Binder mutations against an HMA domain-containing protein from Larsenimonas

Target sequence: MAKVKTGDTGMAMAFTLEGLKTTDDVNQATTALMMLDGVDSVEIGLSFAHVDGQTSLEQVNRALSPLGFKARKG

Starting binder sequence: SSELIRYVKREALKIYEAAEGGASVEDILDMLLELLEVIESSPSERERRRAKRILRNIYLVVKRIIRARLQ

Folding the sequences together gives this model.
Amino acid sequence: MAKVKTGDTGMAMAFTLEGLKTTDDVNQATTALMMLDGVDSVEIGLSFAHVDGQTSLEQVNRALSPLGFKARKG
Amino acid sequence: SSELIRYVKREALKIYEAAEGGASVEDILDMLLELLEVIESSPSERERRRAKRILRNIYLVVKRIIRARLQ
Repeated sequence: MAKVKTGDTGMAMAFTLEGLKTTDDVNQATTALMMLDGVDSVEIGLSFAHVDGQTSLEQVNRALSPLGFKARKG
Repeated sequence: SSELIRYVKREALKIYEAAEGGASVEDILDMLLELLEVIESSPSERERRRAKRILRNIYLVVKRIIRARLQ
């Protein structure tokens, strides 16, 4: 019974978020990150994002920067 | 396959834009149901699970948008 170790979406990534203040900000950030290649789902609060899938900090910040938000790994 | 996942993400964005644009709850629910039907038509259990996670994310987003209208 083979289990996938490459290309599988079983990885979780954590980011610290800055700039979010309201529920609308959370909705905007959720939608923006959900659209990234390799991302299957996100859980976002005012100061954190947990991402199921694989992405990069660069791609996350490219998606968040136009909204006025910023992410750091961790 | 990645084809289903891309389709589902594109449709989720349309649902988000409709909710932000003031679409009725009934219209949003219809869009969500149609998307679920497409997801369920896939023969791949793995891809159905992945796509349903995306559907859940957009459901939660639009639920928040709708609740905000009531304040």

All structures and binding outcomes here are computed predictions, not experimental measurements.

1. Q: Binder Asn57, in helix 3, touches target Met34 and Ser41 and hydrogen-bonds to the Val42 backbone. Does p.Asn57Tyr enhance predicted affinity over the starting design? A: No, it diminishes it. The mutant has no reliable placement, perhaps because the ring fits poorly in these surroundings.

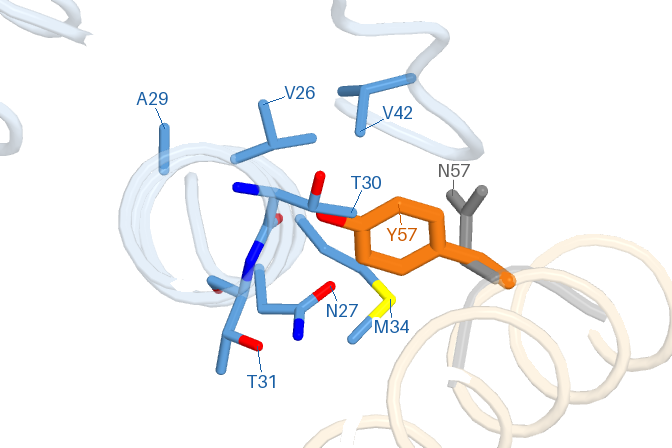
p.Asn57Tyr overlaid on the earlier pose, with the old side chain gray, the new one orange and target residues, including Met34 and Val42, blue. Each close-up shows one of several predicted models, with close polar atoms joined by dashes; the description keeps to bonds found in a majority of the models.

2. Q: Binder Gly21, in helix 1, makes no lasting target contact. Is p.Gly21Ala favourable or unfavourable for predicted binding? A: Neither; it looks neutral. The added methyl group also misses the target, and the mutation is not kept.

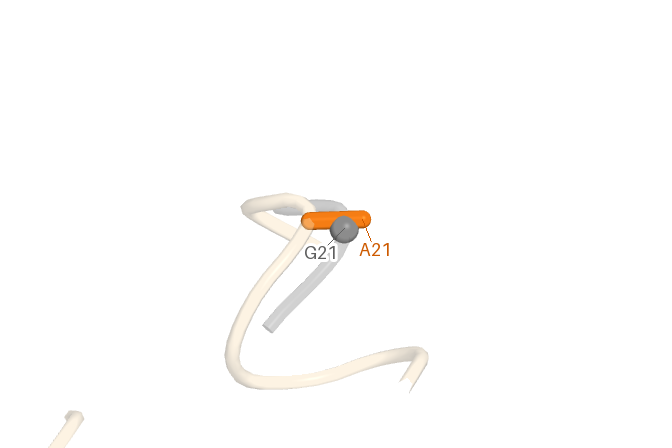
p.Gly21Ala, with no target residue near enough to draw.

3. Q: In helix 3, binder Arg53 pairs with target Asp40, hydrogen-bonds to Thr9 and touches Ser41; binder Arg64 lies against target Thr23 and hydrogen-bonds to Asn27. Does predicted binding go up, down or stay flat with p.Arg53Glu and p.Arg64Trp? A: Down. Glu53 retains only target Ser41, and Trp64 only target Thr23. Lost polar bonds at either site could be responsible.

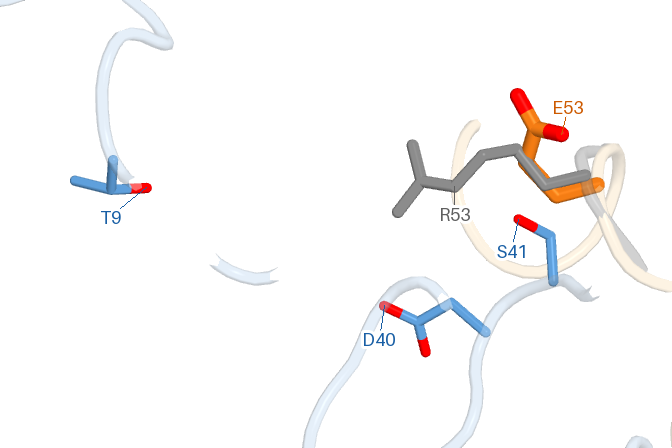
p.Arg53Glu beside target Thr9, Asp40 and Ser41.

4. Q: Binder Ile65, in helix 3, grazes target Asn27. Is predicted binding weaker or stronger with p.Ile65Asn? A: Neither. Asn65 is just as peripheral, and a new hydrogen bond from the binder's Val61 backbone to target Asn27 brings no evident benefit. Ile65 stays.

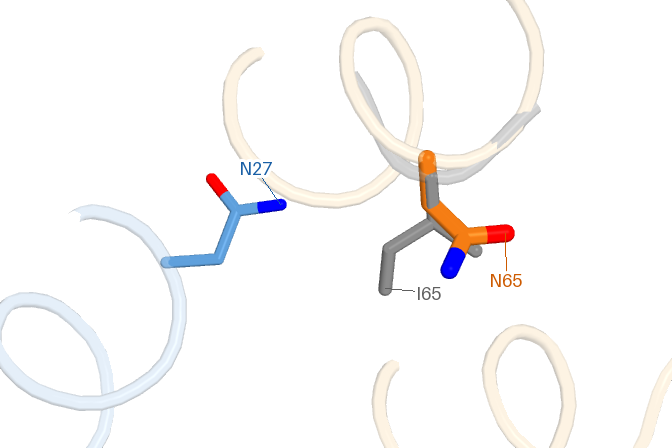
p.Ile65Asn beside target Asn27.

5. Q: Binder Lys9, in helix 1, hydrogen-bonds to the backbone of target Met34, Leu36 and Val39 and rests on Met35; binder Arg64 contacts target Thr23 and Asn27. Is p.Lys9Met with p.Arg64Gln predicted to give a stronger binder, a weaker binder or no change? A: A much weaker binder, with no dependable pose. Methionine cannot donate lysine's hydrogen bonds to the carbonyls at the end of the target helix, though the shorter Gln64 may also contribute.

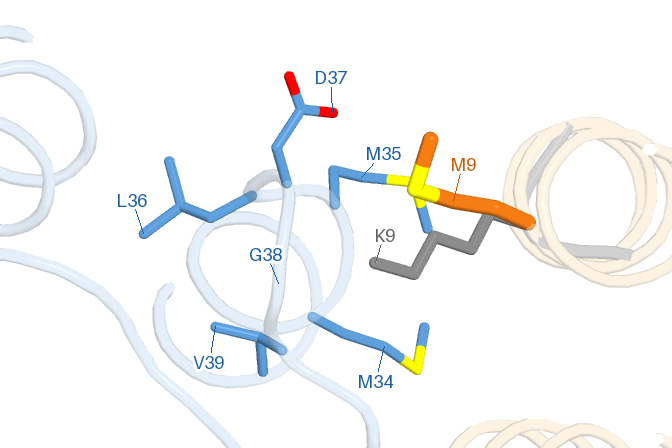
p.Lys9Met overlaid on the earlier pose, near target Met34, Leu36 and Val39.

6. Q: Binder Ala51, in helix 3, has no stable target contact, while Arg53 engages target Thr9, Asp40 and Ser41. Do p.Ala51Gly and p.Arg53Lys enhance predicted affinity? A: Yes, and this mutant becomes the working design. Gly51 remains out of contact, and Lys53 trades the old partners for a salt bridge with target Asp52. Lysine may suit this acidic patch, but neither mutation is tested alone.

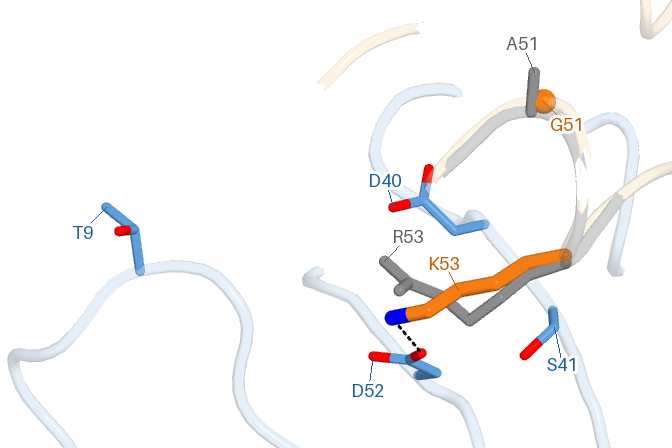
p.Arg53Lys and p.Ala51Gly, with target Thr9, Asp40, Ser41 and Asp52.

7. Q: Binder Tyr16, in helix 1, rests on target Thr31, and binder Val61, in helix 3, on target Asn27 and Thr30. Are p.Tyr16Val and p.Val61Ser favourable or unfavourable for predicted binding? A: Very unfavourable, leaving the pose uncertain. Both shrink side chains that cover the target helix, so lost packing is a likely cause.

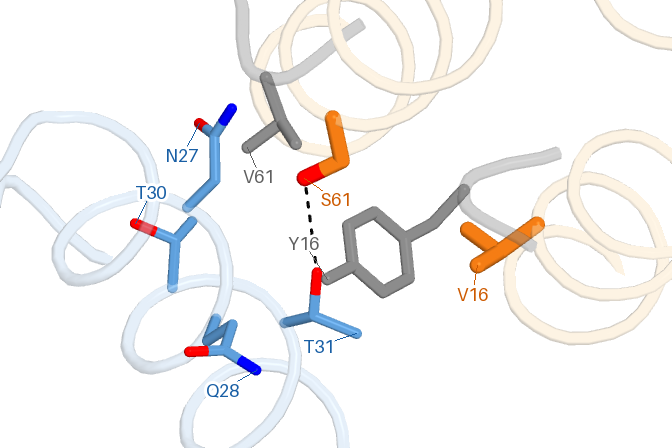
p.Tyr16Val and p.Val61Ser, with target Asn27, Thr30 and Thr31.

8. Q: In helix 1, binder Leu13 touches target Met35, and binder Tyr16 target Thr31. Up, down or flat: how do p.Leu13Phe and p.Tyr16Glu affect predicted binding? A: Sharply down. Phe13 reaches both target residues and the binder's Val61 backbone bonds to target Asn27, but Glu16 only brushes target Thr31. Losing the tyrosine's broad face may outweigh those gains, or Phe13 may crowd the site.

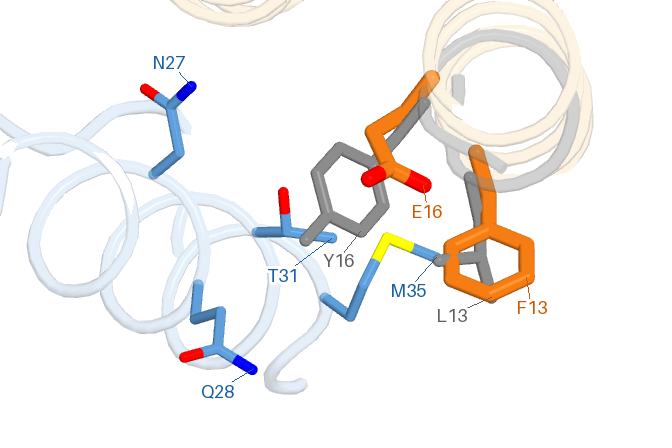
p.Leu13Phe and p.Tyr16Glu, with target Thr31 and Met35.

9. Q: Binder Tyr16 lies on target Thr31, and binder Lys53 pairs with target Asp52. Is predicted binding weaker or stronger with p.Tyr16Phe and p.Lys53Tyr? A: Much weaker, with no trustworthy placement. Removing a positive charge beside the target's aspartates is a plausible cause, but the missing hydroxyl at position 16 cannot be excluded.

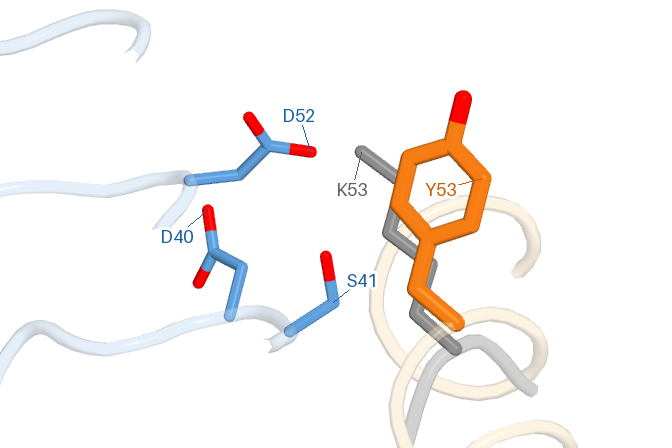
p.Lys53Tyr beside target Asp40, Ser41 and Asp52.

10. Q: Binder Glu20, in helix 1, sits near the likewise negative target Asp24. Which predicted bin fits p.Glu20Arg: stronger binder, weaker binder or no change? A: Stronger binder, and it joins the working design. Arg20 forms a salt bridge with target Asp24, so the gain probably comes from turning repulsion into attraction.

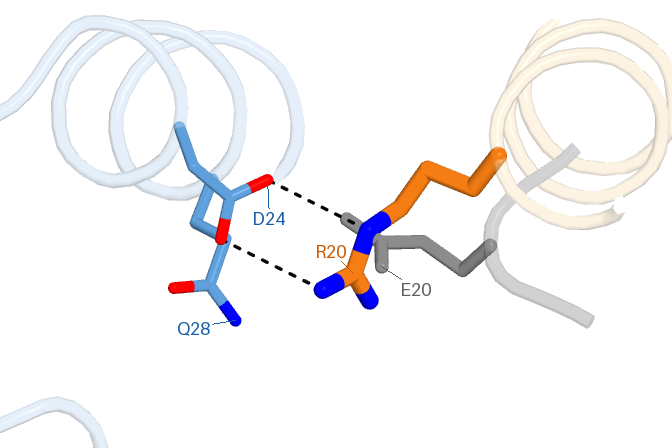
p.Glu20Arg beside target Asp24 and Gln28.

11. Q: Binder Asn57 still touches target Met34 and Ser41 and bonds to the Val42 backbone. Does p.Asn57Tyr enhance predicted affinity over the current working design? A: No, it greatly diminishes it. The pose is again unresolved, suggesting that the mutations kept so far do not accommodate the ring.

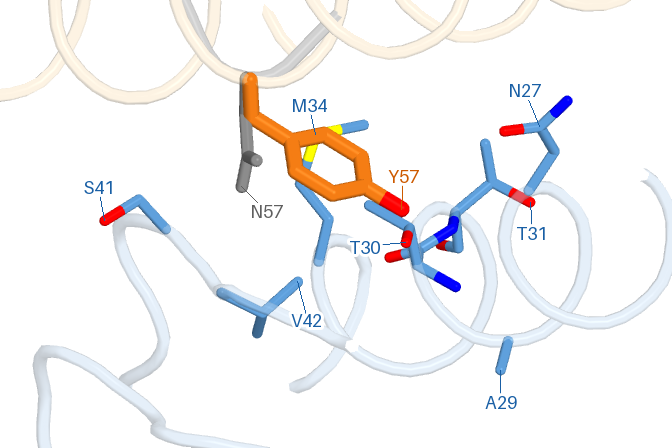
p.Asn57Tyr overlaid on the earlier pose, near target Met34, Ser41 and Val42.

12. Q: Binder Ser1, at the N-terminus, has no regular target partner, and Ile54, in helix 3, touches target Met34. Are p.Ser1Asp and p.Ile54Val favourable or unfavourable for predicted binding? A: Neither, and they are not kept. Val54 still meets target Met34. Asp1 hydrogen-bonds with target Asp37 and Gly38 but brings like charges together. Other changes may also cancel: binder Lys53 gains a salt bridge to target Asp40, while binder Arg49 loses one to target Asp8.

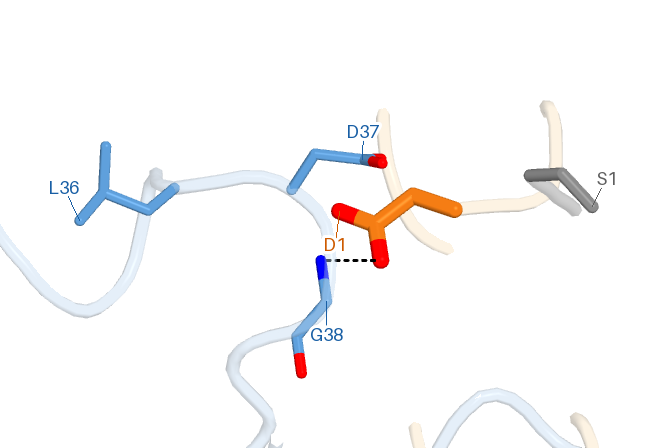
p.Ser1Asp beside target Leu36, Asp37 and Gly38.

13. Q: Binder Val8, in helix 1, makes no sustained target contact; Asn57 meets target Met34, Ser41 and Val42. Does predicted binding go up, down or stay flat with p.Val8Ala and p.Asn57Tyr? A: Up, and both enter the working design. Tyr57 spreads over target Thr30, Thr31, Met34 and Met35 and hydrogen-bonds to Thr31. Binder Tyr16 gains target Asn27, while binder Ile54 leaves target Met34. Only Ala8 distinguishes this from mutant 11, yet it does not touch the target. It may make room for the ring indirectly, though the contacts do not show how.

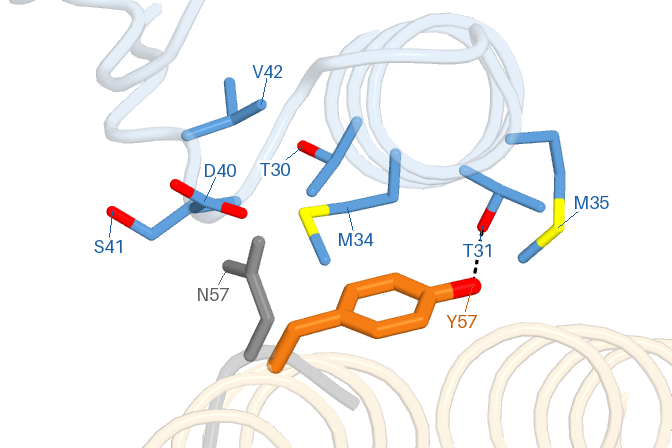
p.Asn57Tyr among target Thr30, Thr31, Met34 and Met35.

14. Q: Binder Ser1 has no lasting hold on the target. Is predicted binding weaker or stronger with p.Ser1Asp alone? A: Weaker. Asp1 again bonds with target Asp37 and Gly38, and binder Arg64 loses its packing against target Asn27. In this background, repulsion from target Asp37 may outweigh the new hydrogen bonds.

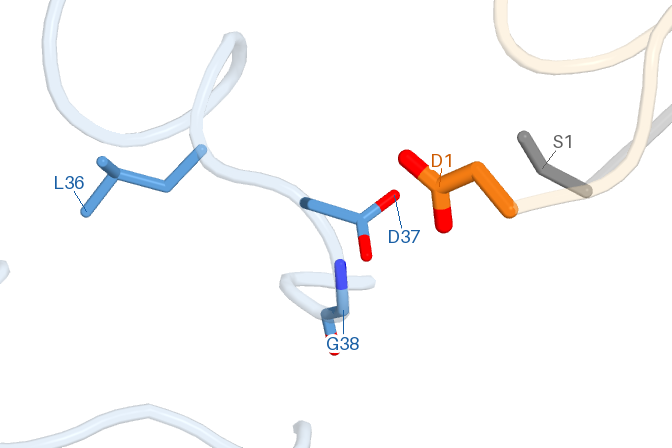
p.Ser1Asp near target Asp37 and Gly38.

15. Q: Neither binder Ser1 nor Glu17, in helix 1, steadily contacts the target. Is p.Ser1Asp with p.Glu17Phe predicted to give a stronger binder, a weaker binder or no change? A: A much weaker binder. Asp1 repeats its interactions and Phe17 finds no target partner, so the contacts leave the larger drop unexplained.

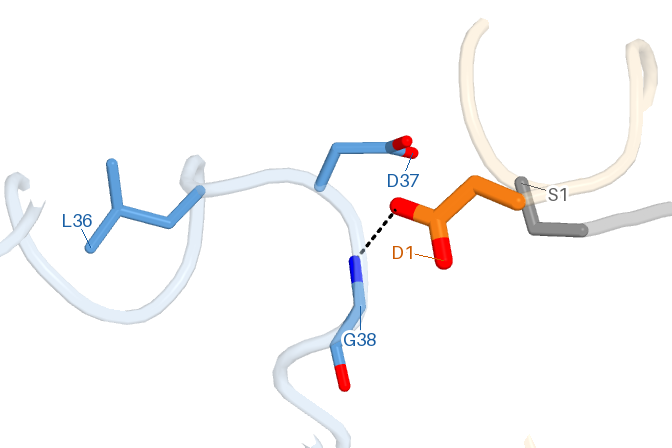
p.Ser1Asp with target Leu36, Asp37 and Gly38.

16. Q: Binder Ser1 stays clear of the target, while Arg64 lies against target Thr23 and hydrogen-bonds to Asn27. Do p.Ser1Asp and p.Arg64Asn enhance predicted affinity? A: No, they greatly diminish it, and no convincing pose emerges. The drop exceeds that of Asp1 alone, suggesting asparagine is too short to replace the arginine.

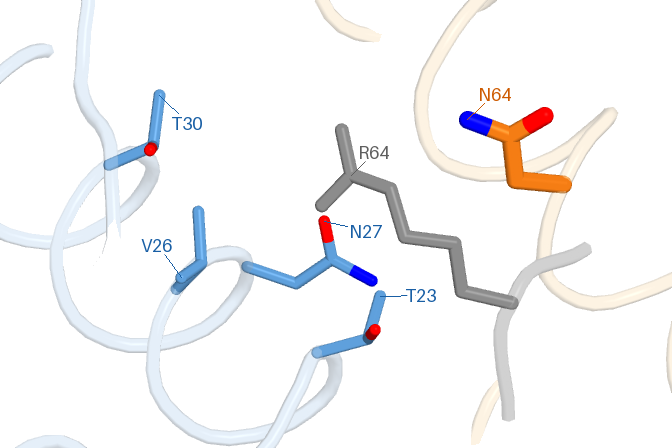
p.Arg64Asn beside target Thr23 and Asn27.

17. Q: Binder Ser1 and Tyr7, in helix 1, both lack consistent target contacts. Are p.Ser1Asp and p.Tyr7Glu favourable or unfavourable for predicted binding? A: Unfavourable. Glu7 stays out of contact and Asp1 again sits by target Asp37. The result resembles Asp1 alone, so Glu7 has no clear effect of its own.

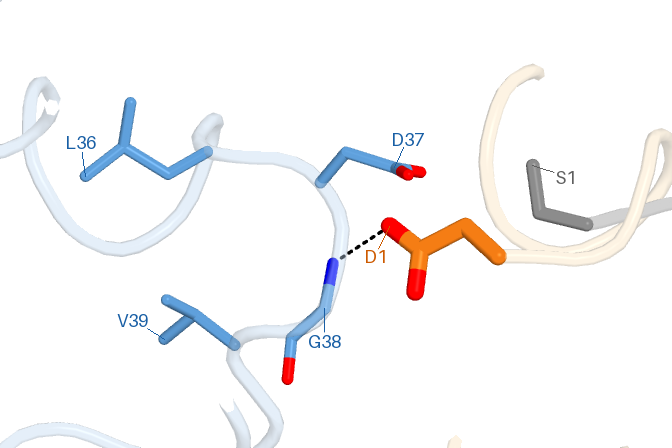
p.Ser1Asp next to target Asp37, Gly38 and Val39.

18. Q: Binder Arg64 reaches target Thr23 and hydrogen-bonds to Asn27. Up, down or flat: how does p.Arg64Val affect predicted binding? A: Sharply down. Val64 only skims both residues; binder Tyr16 also loses target Asn27, and binder Val61 loses target Thr30. Arginine's length and polar tip appear to steady this end of the interface.

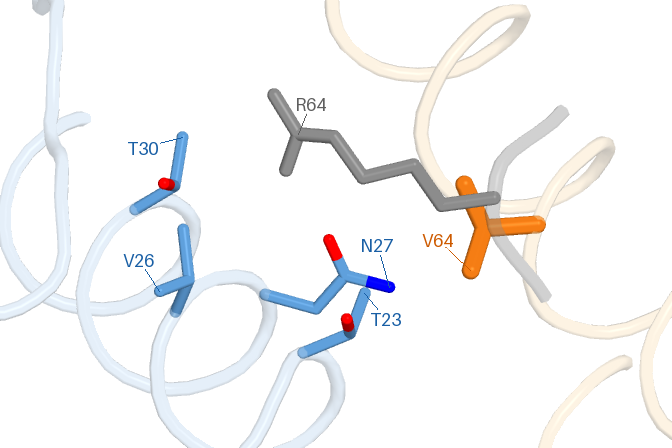
p.Arg64Val beside target Thr23, Asn27 and Thr30.

The best design is mutant 13, carrying p.Val8Ala, p.Glu20Arg, p.Ala51Gly, p.Arg53Lys and p.Asn57Tyr. It has a confidently modelled interface and is predicted to bind far better than the starting design.

Final binder sequence: SSELIRYAKREALKIYEAARGGASVEDILDMLLELLEVIESSPSERERRRGKKILRYIYLVVKRIIRARLQ

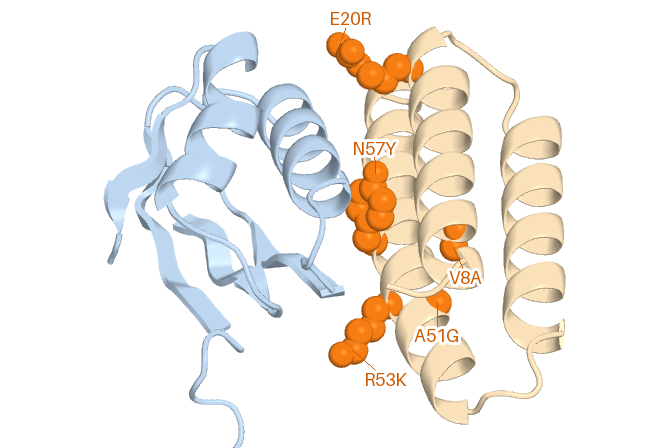
The final complex, with the target pale blue, the binder pale orange and side chains that differ from the start as orange spheres.

The predictions favour a binder whose helices 1 and 3 cover the target helix from Thr23 to Met35. Binder Leu13, Tyr16, Tyr57 and Val61 supply the nonpolar and aromatic packing, with Tyr57 helping only when accompanied by the small Ala8. Long, positive side chains surround them: binder Lys9 bonds to the backbone at the end of the target helix, Arg64 holds target Thr23 and Asn27, Arg20 pairs with target Asp24, and Arg50 with target Asp40. Binder Lys53 lies by the same acidic patch as Arg50, although in the final model it only touches target Ser41.

The predictions disfavour acidic residues facing target Asp24 or Asp37, and every tested replacement of binder Arg64. Mutants that alter binder Lys9, Leu13, Tyr16 or Val61, or remove the positive charge at position 53, also fare poorly, though that evidence comes only from paired mutations.